Interviewer: What surface does the binder cover on this target, a nitroreductase from Mycobacteriaceae?

Designer: A helix near the start of the chain and its flanking loops, with arginines at one end and small or hydrophobic side chains and glutamates further along. Every structure and binding outcome here is a computer prediction, not a measurement.

Interviewer: The target sequence is: MTPTAIPRSLFVPENVDYAPSPRVRERAQVELYEATAGEAGGTLYGSPVVILSHRGATSGLLRKTPLIRIERNGVYAVIATNGGGDRDPLWVRNIAAHPDVTIQDRAEKCALVARRLRDDEEKELWWKRGYSVLPKFAEYRAAIDRGVPVLVLEPATAVSGH

The starting binder, our first template, is: MDEREEAAEAFRSVYRSLAESEGEEVSEAEIDEIFDIALAYPENGLRLIRAVFGEVREEGASPGVSEKDRREIEALIRELEALI

Here is the predicted structure of the unmutated complex.
Amino acid sequence: MTPTAIPRSLFVPENVDYAPSPRVRERAQVELYEATAGEAGGTLYGSPVVILSHRGATSGLLRKTPLIRIERNGVYAVIATNGGGDRDPLWVRNIAAHPDVTIQDRAEKCALVARRLRDDEEKELWWKRGYSVLPKFAEYRAAIDRGVPVLVLEPATAVSGH
Amino acid sequence: MDEREEAAEAFRSVYRSLAESEGEEVSEAEIDEIFDIALAYPENGLRLIRAVFGEVREEGASPGVSEKDRREIEALIRELEALI
């Protein structure tokens, strides 16, 4: 299947003011991953990662976050466990404000649109896929009281009828 | 005393200090892998080391980072620049 052309308005521009992660490990991983197409910095807890490019909800600054790779048929899921933390990670709010995002998956960059999942069968399916990629997700889910956002990142649909 | 070994030690010290101040546990093996990749890919290594070191430089005298370590990292940056 040949990918359809992706409108430029759906990409997070690379030269927008970049706000590196305040965490040194995330900064290093992003740099290694981007420089080597994921050959370096390509795992977290032994599982593959992607780099999410997103915009600050208020600032509009470009931010980049390594996340566990959960992908099926060109659709990605991102699960906001925040490593077991008691608050949602910042990218949840950022994506809610600016749902046009970019995923770098090794050498490929994908312009995608985020959709937050409801508490339904689709959300449970993506949790199960997450468990198969990183079993630690089950431990985080069981330990977190706040309800964990799960979002899917999907390609934008081409013009109607295409 | 090998300058490369001193640079590696300074990088480990700076990286570990920053990671630990953020509550992150990091192994020497992980840091060594990062350092080795930075040397193997000088343009990529510069971006990585500047990202790590830029945090240290912008905060001035960051806790847990010695002036010797800063000088070693700066020398490493210049060495990598000369390779590209």
């Amino acid at each position: 299947m040949t990918p359809t052309a992706i409108p430029r308005s759906l990409f997070v521009p690379e030269n927008v003011d970049y706000a590196p992660s305040p965490r040194v490990r995330e900064r290093a991983q992003v740099e290694l991953y981007e420089a080597t197409a994921g050959e370096a910095g390509g795992t977290l807890y032994g599982s593959p990662v992607v780099i999410l490019s997103h915009r600050g909800a208020t600032s509009g600054l470009l931010r980049k976050t390594p996340l566990i790779r959960i992908e099926r048929n060109g659709v990605y899921a991102v699960i906001a466990t925040n490593g077991g933390g008691d608050r949602d990670p910042l990218w949840v709010r950022n994506i809610a404000a600016h749902p046009d995002v970019t995923i770098q998956d090794r050498a490929e960059k994908c312009a995608l649109v985020a959709r937050r999942l409801r508490d339904d069968e689709e959300k449970e399916l993506w949790w199960k896929r997450g468990y198969s990629v990183l079993p630690k997700f089950a431990e985080y889910r069981a330990a977190i009281d706040r309800g964990v956002p799960v979002l899917v990142l999907e390609p934008a649909t081409a013009v109607s009828g295409h | 005393m090998d300058e490369r070994e001193e640079a590696a030690e300074a990088f480990r010290s700076v990286y570990r200090s920053l990671a630990e101040s953020e509550g992150e546990e990091v192994s020497e093996a992980e840091i060594d892998e990062i350092f080795d990749i930075a040397l193997a890919y000088p343009e990529n290594g510069l971006r990585l080391i500047r990202a790590v070191f830029g945090e240290v430089r912008e905060e001035g005298a960051s806790p847990g980072v010695s002036e010797k370590d800063r000088r070693e990292i700066e020398a490493l940056i210049r060495e990598l620049e000369a390779l590209i």

Edits refer to binder positions. What happens with Glu22Arg and Glu24Asp?

Designer: Glu22, in the first helix, lies against target Arg23 and Val24 and hydrogen-bonds to the latter's backbone. Loop residue Glu24 forms salt bridges with target Arg23 and Arg25. The design ranks far lower, with no reliable pose. Charge repulsion or a shorter acid could be responsible.

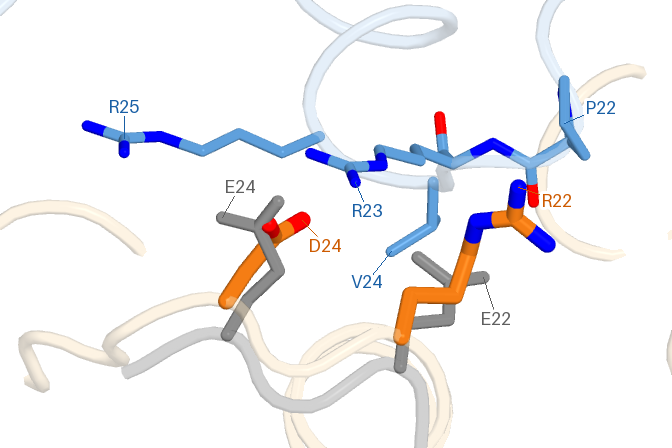
Glu22Arg and Glu24Asp overlaid on the template pose near target Arg23 and Arg25, with old side chains gray, new ones orange and target residues blue. Only one of the repeated predictions is pictured each time, with dashes for its possible hydrogen bonds; the description keeps to bonds found in a majority of the models.

Interviewer: And Leu18Val with Ser66Thr?

Designer: Leu18, in the first helix, rests on target Val24, while loop residue Ser66 makes no lasting contact. This ranks higher and becomes the template. Val18 keeps the same partner and Thr66 has none, so the contacts don't explain the gain.

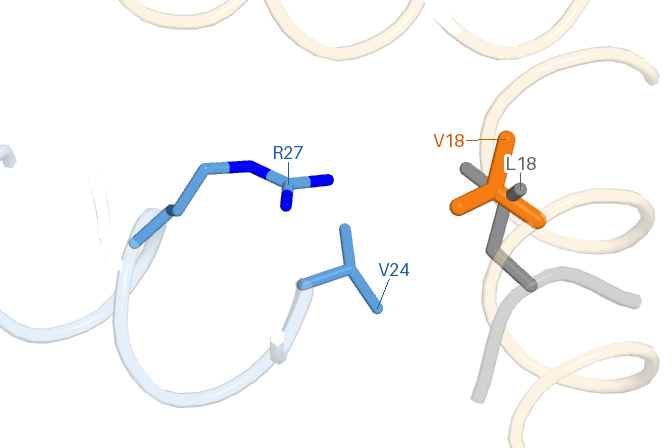
Leu18Val beside target Val24 and Arg27.

Interviewer: What about Tyr41Leu?

Designer: Tyr41 sits in a loop against target Ala35 and Thr36. The edit ranks far lower and leaves no dependable pose. Leucine probably cannot cover that end of the helix as the broad ring does.

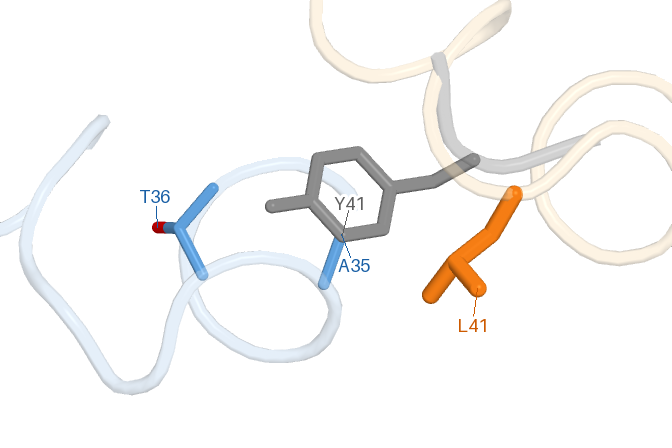
Tyr41Leu on the template pose, near target Ala35 and Thr36.

Interviewer: Tyr15Arg with Glu25Asn?

Designer: Tyr15, in the first helix, covers target Val24 and Ala28, and the loop backbone of Glu25 hydrogen-bonds to target Arg25. The pair ranks far lower, with no settled placement. A charge may suit that nonpolar patch poorly, though either edit could matter.

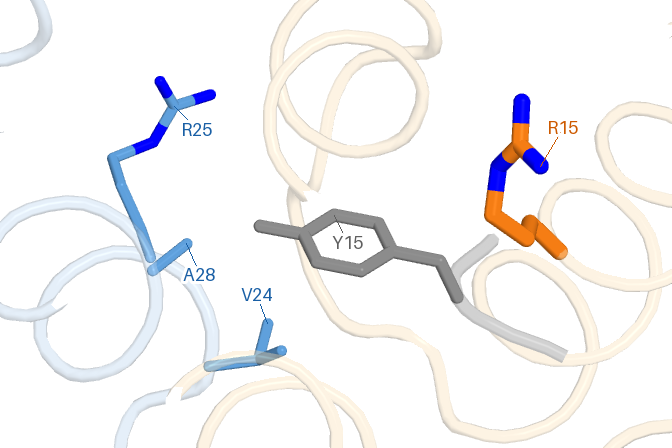
Tyr15Arg on the template pose, near target Val24 and Ala28.

Interviewer: How does Glu22Val fare?

Designer: Glu22 lies along target Arg23 and Val24, hydrogen-bonding with both. With valine the design ranks far lower and its pose is uncertain. A short, nonpolar side chain cannot bond to the target backbone, which likely matters here.

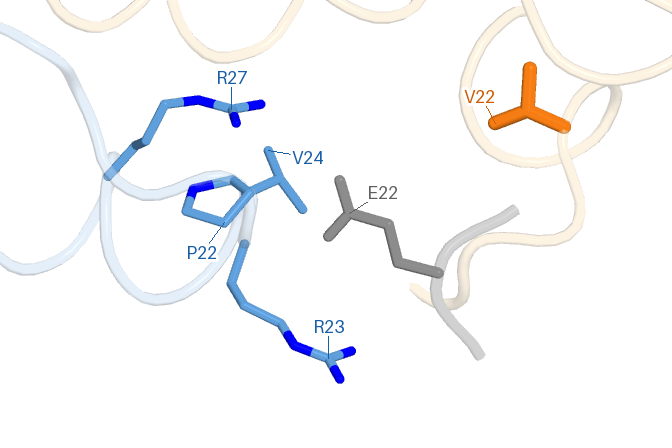
Glu22Val on the template pose, near target Arg23 and Val24.

Interviewer: And Asn44Tyr?

Designer: Asn44, in the third helix, hydrogen-bonds to target Glu31 and touches Ala35. This ranks far lower, without a trustworthy pose. The rigid ring may be too bulky there.

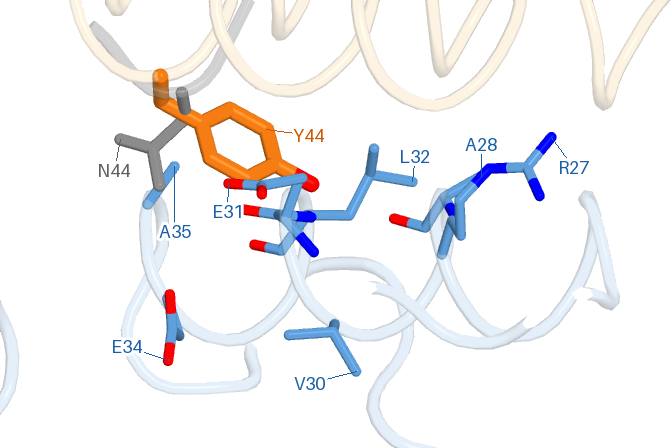
Asn44Tyr on the template pose, near target Glu31 and Ala35.

Interviewer: Suppose we take Glu24Pro and Glu33Gln.

Designer: Glu24 pairs with target Arg25, and Glu33, in the second helix, only grazes target Ala40. The result ranks far lower, with no clear pose. Proline removes a charge and constrains the loop, making it the likelier cause, though it isn't isolated.

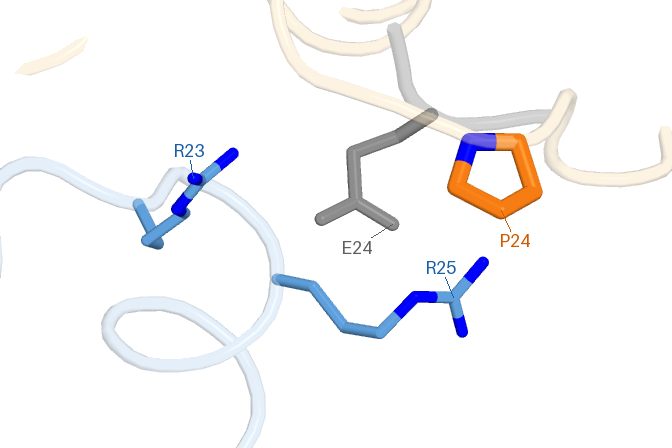
Glu24Pro on the template pose, near target Arg23 and Arg25.

Interviewer: What does Glu22Gln do?

Designer: Glu22 still holds target Arg23 and Val24 through packing and hydrogen bonds. Glutamine ranks higher and enters the template. It bonds to the backbone of both target Pro22 and Val24, probably because its amide can donate as well as accept. Binder Ala51 also gains contact with target Arg27.

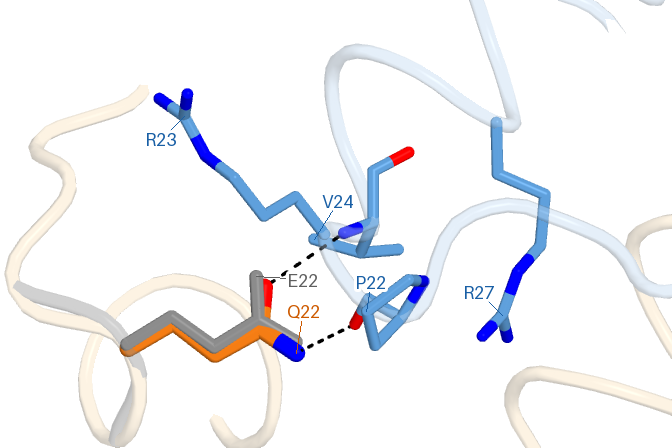
Glu22Gln beside target Pro22, Arg23 and Val24.

Interviewer: And Asn44Val?

Designer: Asn44 touches target Glu31 and Ala35, with a hydrogen bond to the glutamate. The design ranks lower. Valine keeps only Ala35, and binder Leu48 loses target Arg27. The missing polar contact is a plausible reason.

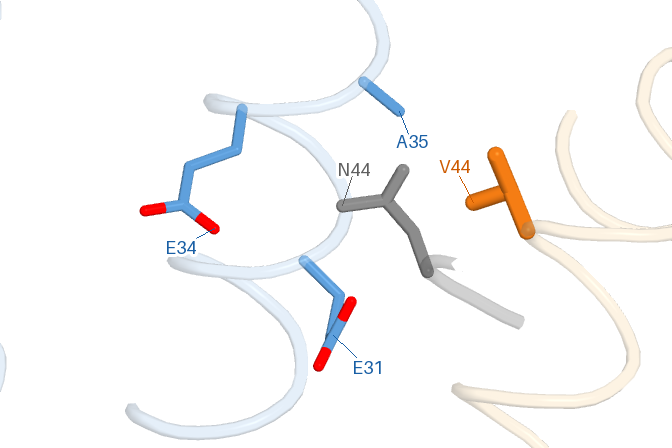
Asn44Val beside target Glu31 and Ala35.

Interviewer: Gln22Glu together with Ala51Val?

Designer: Gln22 bonds to the backbone of target Pro22 and Val24, and Ala51, in the third helix, touches target Arg27. Together the edits rank lower. Glu22 gains a salt bridge to target Arg27 but loses the Pro22 bond, while Val51 reaches target Pro20 and Glu31. Undoing the glutamine's gain could account for the drop.

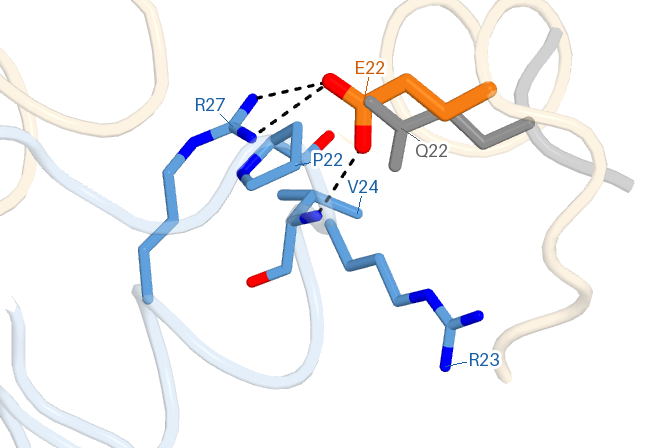
Gln22Glu beside target Pro22, Val24 and Arg27.

Interviewer: What about Tyr15Ile with Asn44Tyr?

Designer: Tyr15 lies over target Val24 and Ala28, and Asn44 meets target Glu31 and Ala35. This ranks far lower, with no credible pose. Asn44Tyr already does that alone, so we learn little about isoleucine.

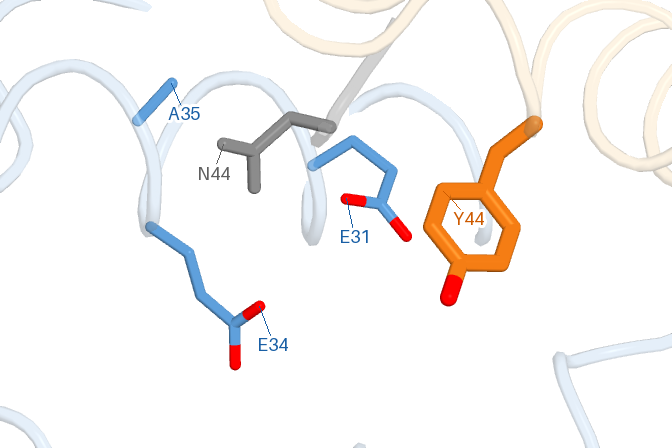
Asn44Tyr on the template pose, near target Glu31 and Ala35.

Interviewer: Val18Ala and Gln22Lys?

Designer: Both old residues touch target Val24, and Gln22 adds its hydrogen bonds. The combination ranks far lower. Both replacements barely reach the target, and binder Glu24 loses its two salt bridges. Less packing and an added positive charge near arginines may both contribute.

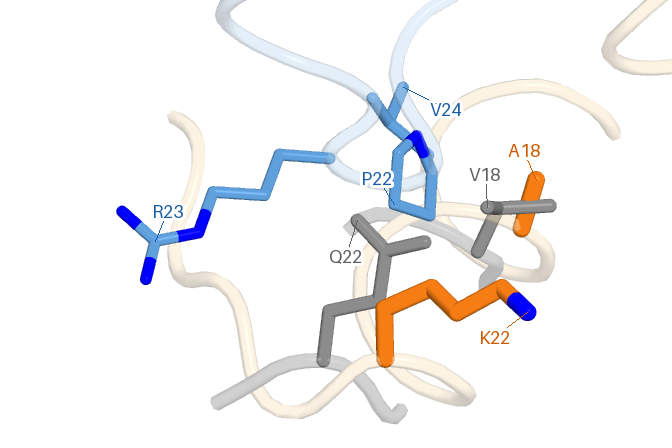
Val18Ala and Gln22Lys beside target Pro22, Arg23 and Val24.

Interviewer: How about Ile37Gln with Val52Leu?

Designer: Ile37, in the second helix, contacts target Leu32 and Thr36. Val52, in the third, brushes target Val24 and Arg27. The design ranks far lower. Gln37 keeps only Leu32, and Leu52 presses on Val24. A polar group against leucine, or crowding at 52, might explain it.

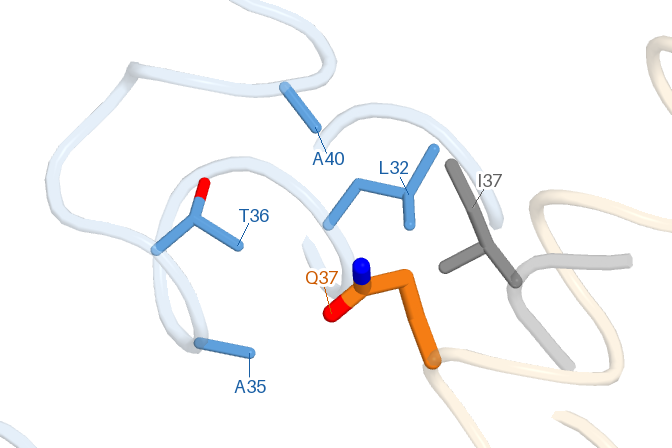
Ile37Gln beside target Leu32 and Thr36.

Interviewer: And Glu24Leu with Glu25Ser?

Designer: Glu24 bridges target Arg23 and Arg25, while Glu25 hardly touches Arg25. The pair ranks far lower and finds no convincing pose. Removing two acids beside these arginines probably costs electrostatic attraction.

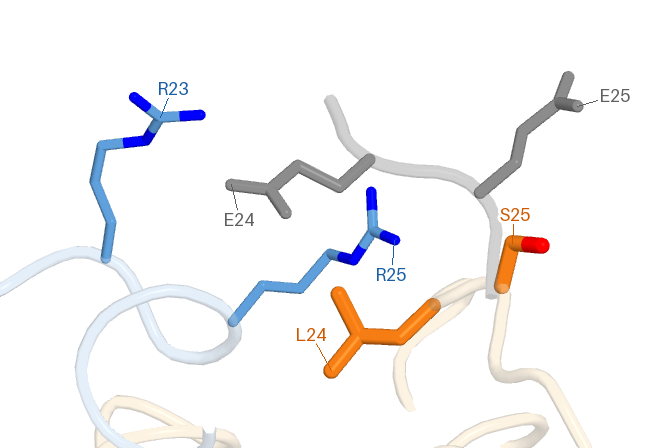
Glu24Leu and Glu25Ser on the template pose, near target Arg23 and Arg25.

Interviewer: Asn44Arg with Glu55Pro?

Designer: Asn44 bonds to target Glu31, and Glu55, in the third helix, pairs with target Arg27. This ranks about level, and the template stays. Arg44 forms salt bridges with target Glu31 and Glu34, while Pro55 loses contact. A gain and a loss may cancel.

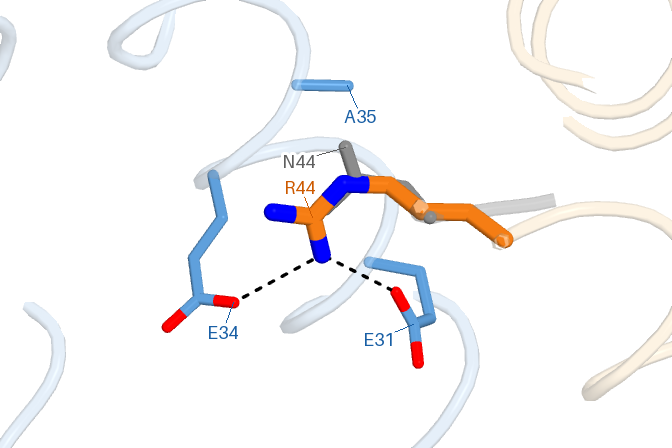
Asn44Arg beside target Glu31, Glu34 and Ala35.

Interviewer: What of Ile37Val and Ala51Ser?

Designer: Ile37 rests on target Leu32 and Thr36, and Ala51 on target Arg27. This design ranks higher and is the new template. Val37 keeps Leu32, Ser51 only skims Arg27, and binder Arg47 now meets target Tyr18. The binder may settle differently, but neither edit can be credited alone.

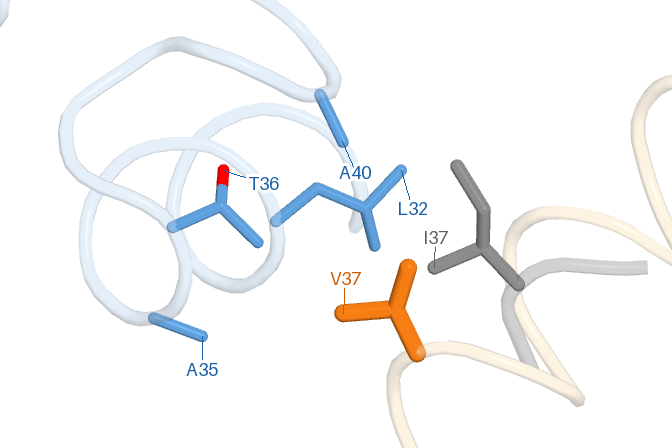
Ile37Val beside target Leu32 and Thr36.

Interviewer: And Val18Leu with Ser51Glu?

Designer: Val18 sits on target Val24, and Ser51 lightly touches target Arg27. The pair ranks lower. Leu18 keeps Val24, and Glu51 gains target Pro20 and a salt bridge to Arg27. These contacts don't explain the drop, though both positions may prefer smaller residues.

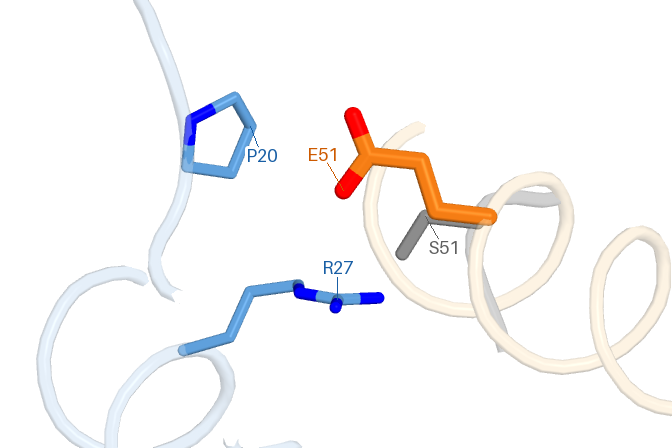
Ser51Glu near target Pro20 and Arg27, with the old binder overlaid on the new pose.

Interviewer: Which design comes out best?

Designer: The one carrying Leu18Val, Glu22Gln, Ile37Val, Ala51Ser and Ser66Thr. It ranks far higher than the start, with a confidently predicted interface. Its sequence is: MDEREEAAEAFRSVYRSVAESQGEEVSEAEIDEIFDVALAYPENGLRLIRSVFGEVREEGASPGVTEKDRREIEALIRELEALI

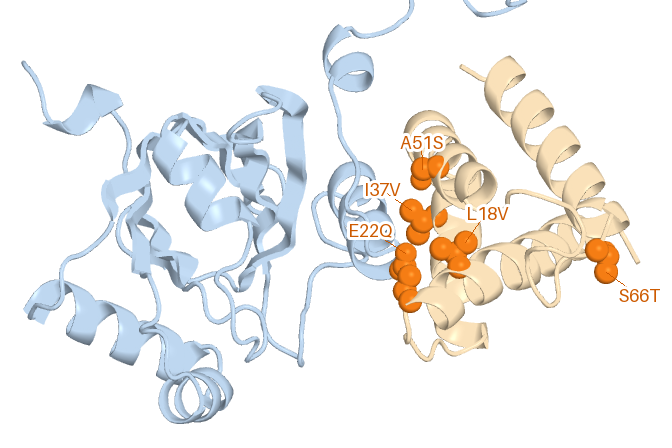
The final complex, with the target pale blue, the binder pale orange and side chains that differ from the start as orange spheres.

Interviewer: So what does this target want from a binder?

Designer: The predictions favor nonpolar cover along its helix: binder Tyr15, Val18 and Val52 around target Val24, binder Ile34 and Val37 on target Leu32, and binder Tyr41 over target Ala35 and Thr36. They favor glutamine at 22 for bonding to the target backbone, and binder Glu24, Glu30 and Glu55 facing the arginines. Position 44 seems to need a polar partner for target Glu31, and 51 a small residue.

They disfavor valine at 22, leucine at 41, and tyrosine or valine at 44. On the weaker evidence of paired edits, avoid positive charge at 15 or 22, a polar residue at 37, and replacing Glu24. An extra salt bridge does not guarantee a higher rank.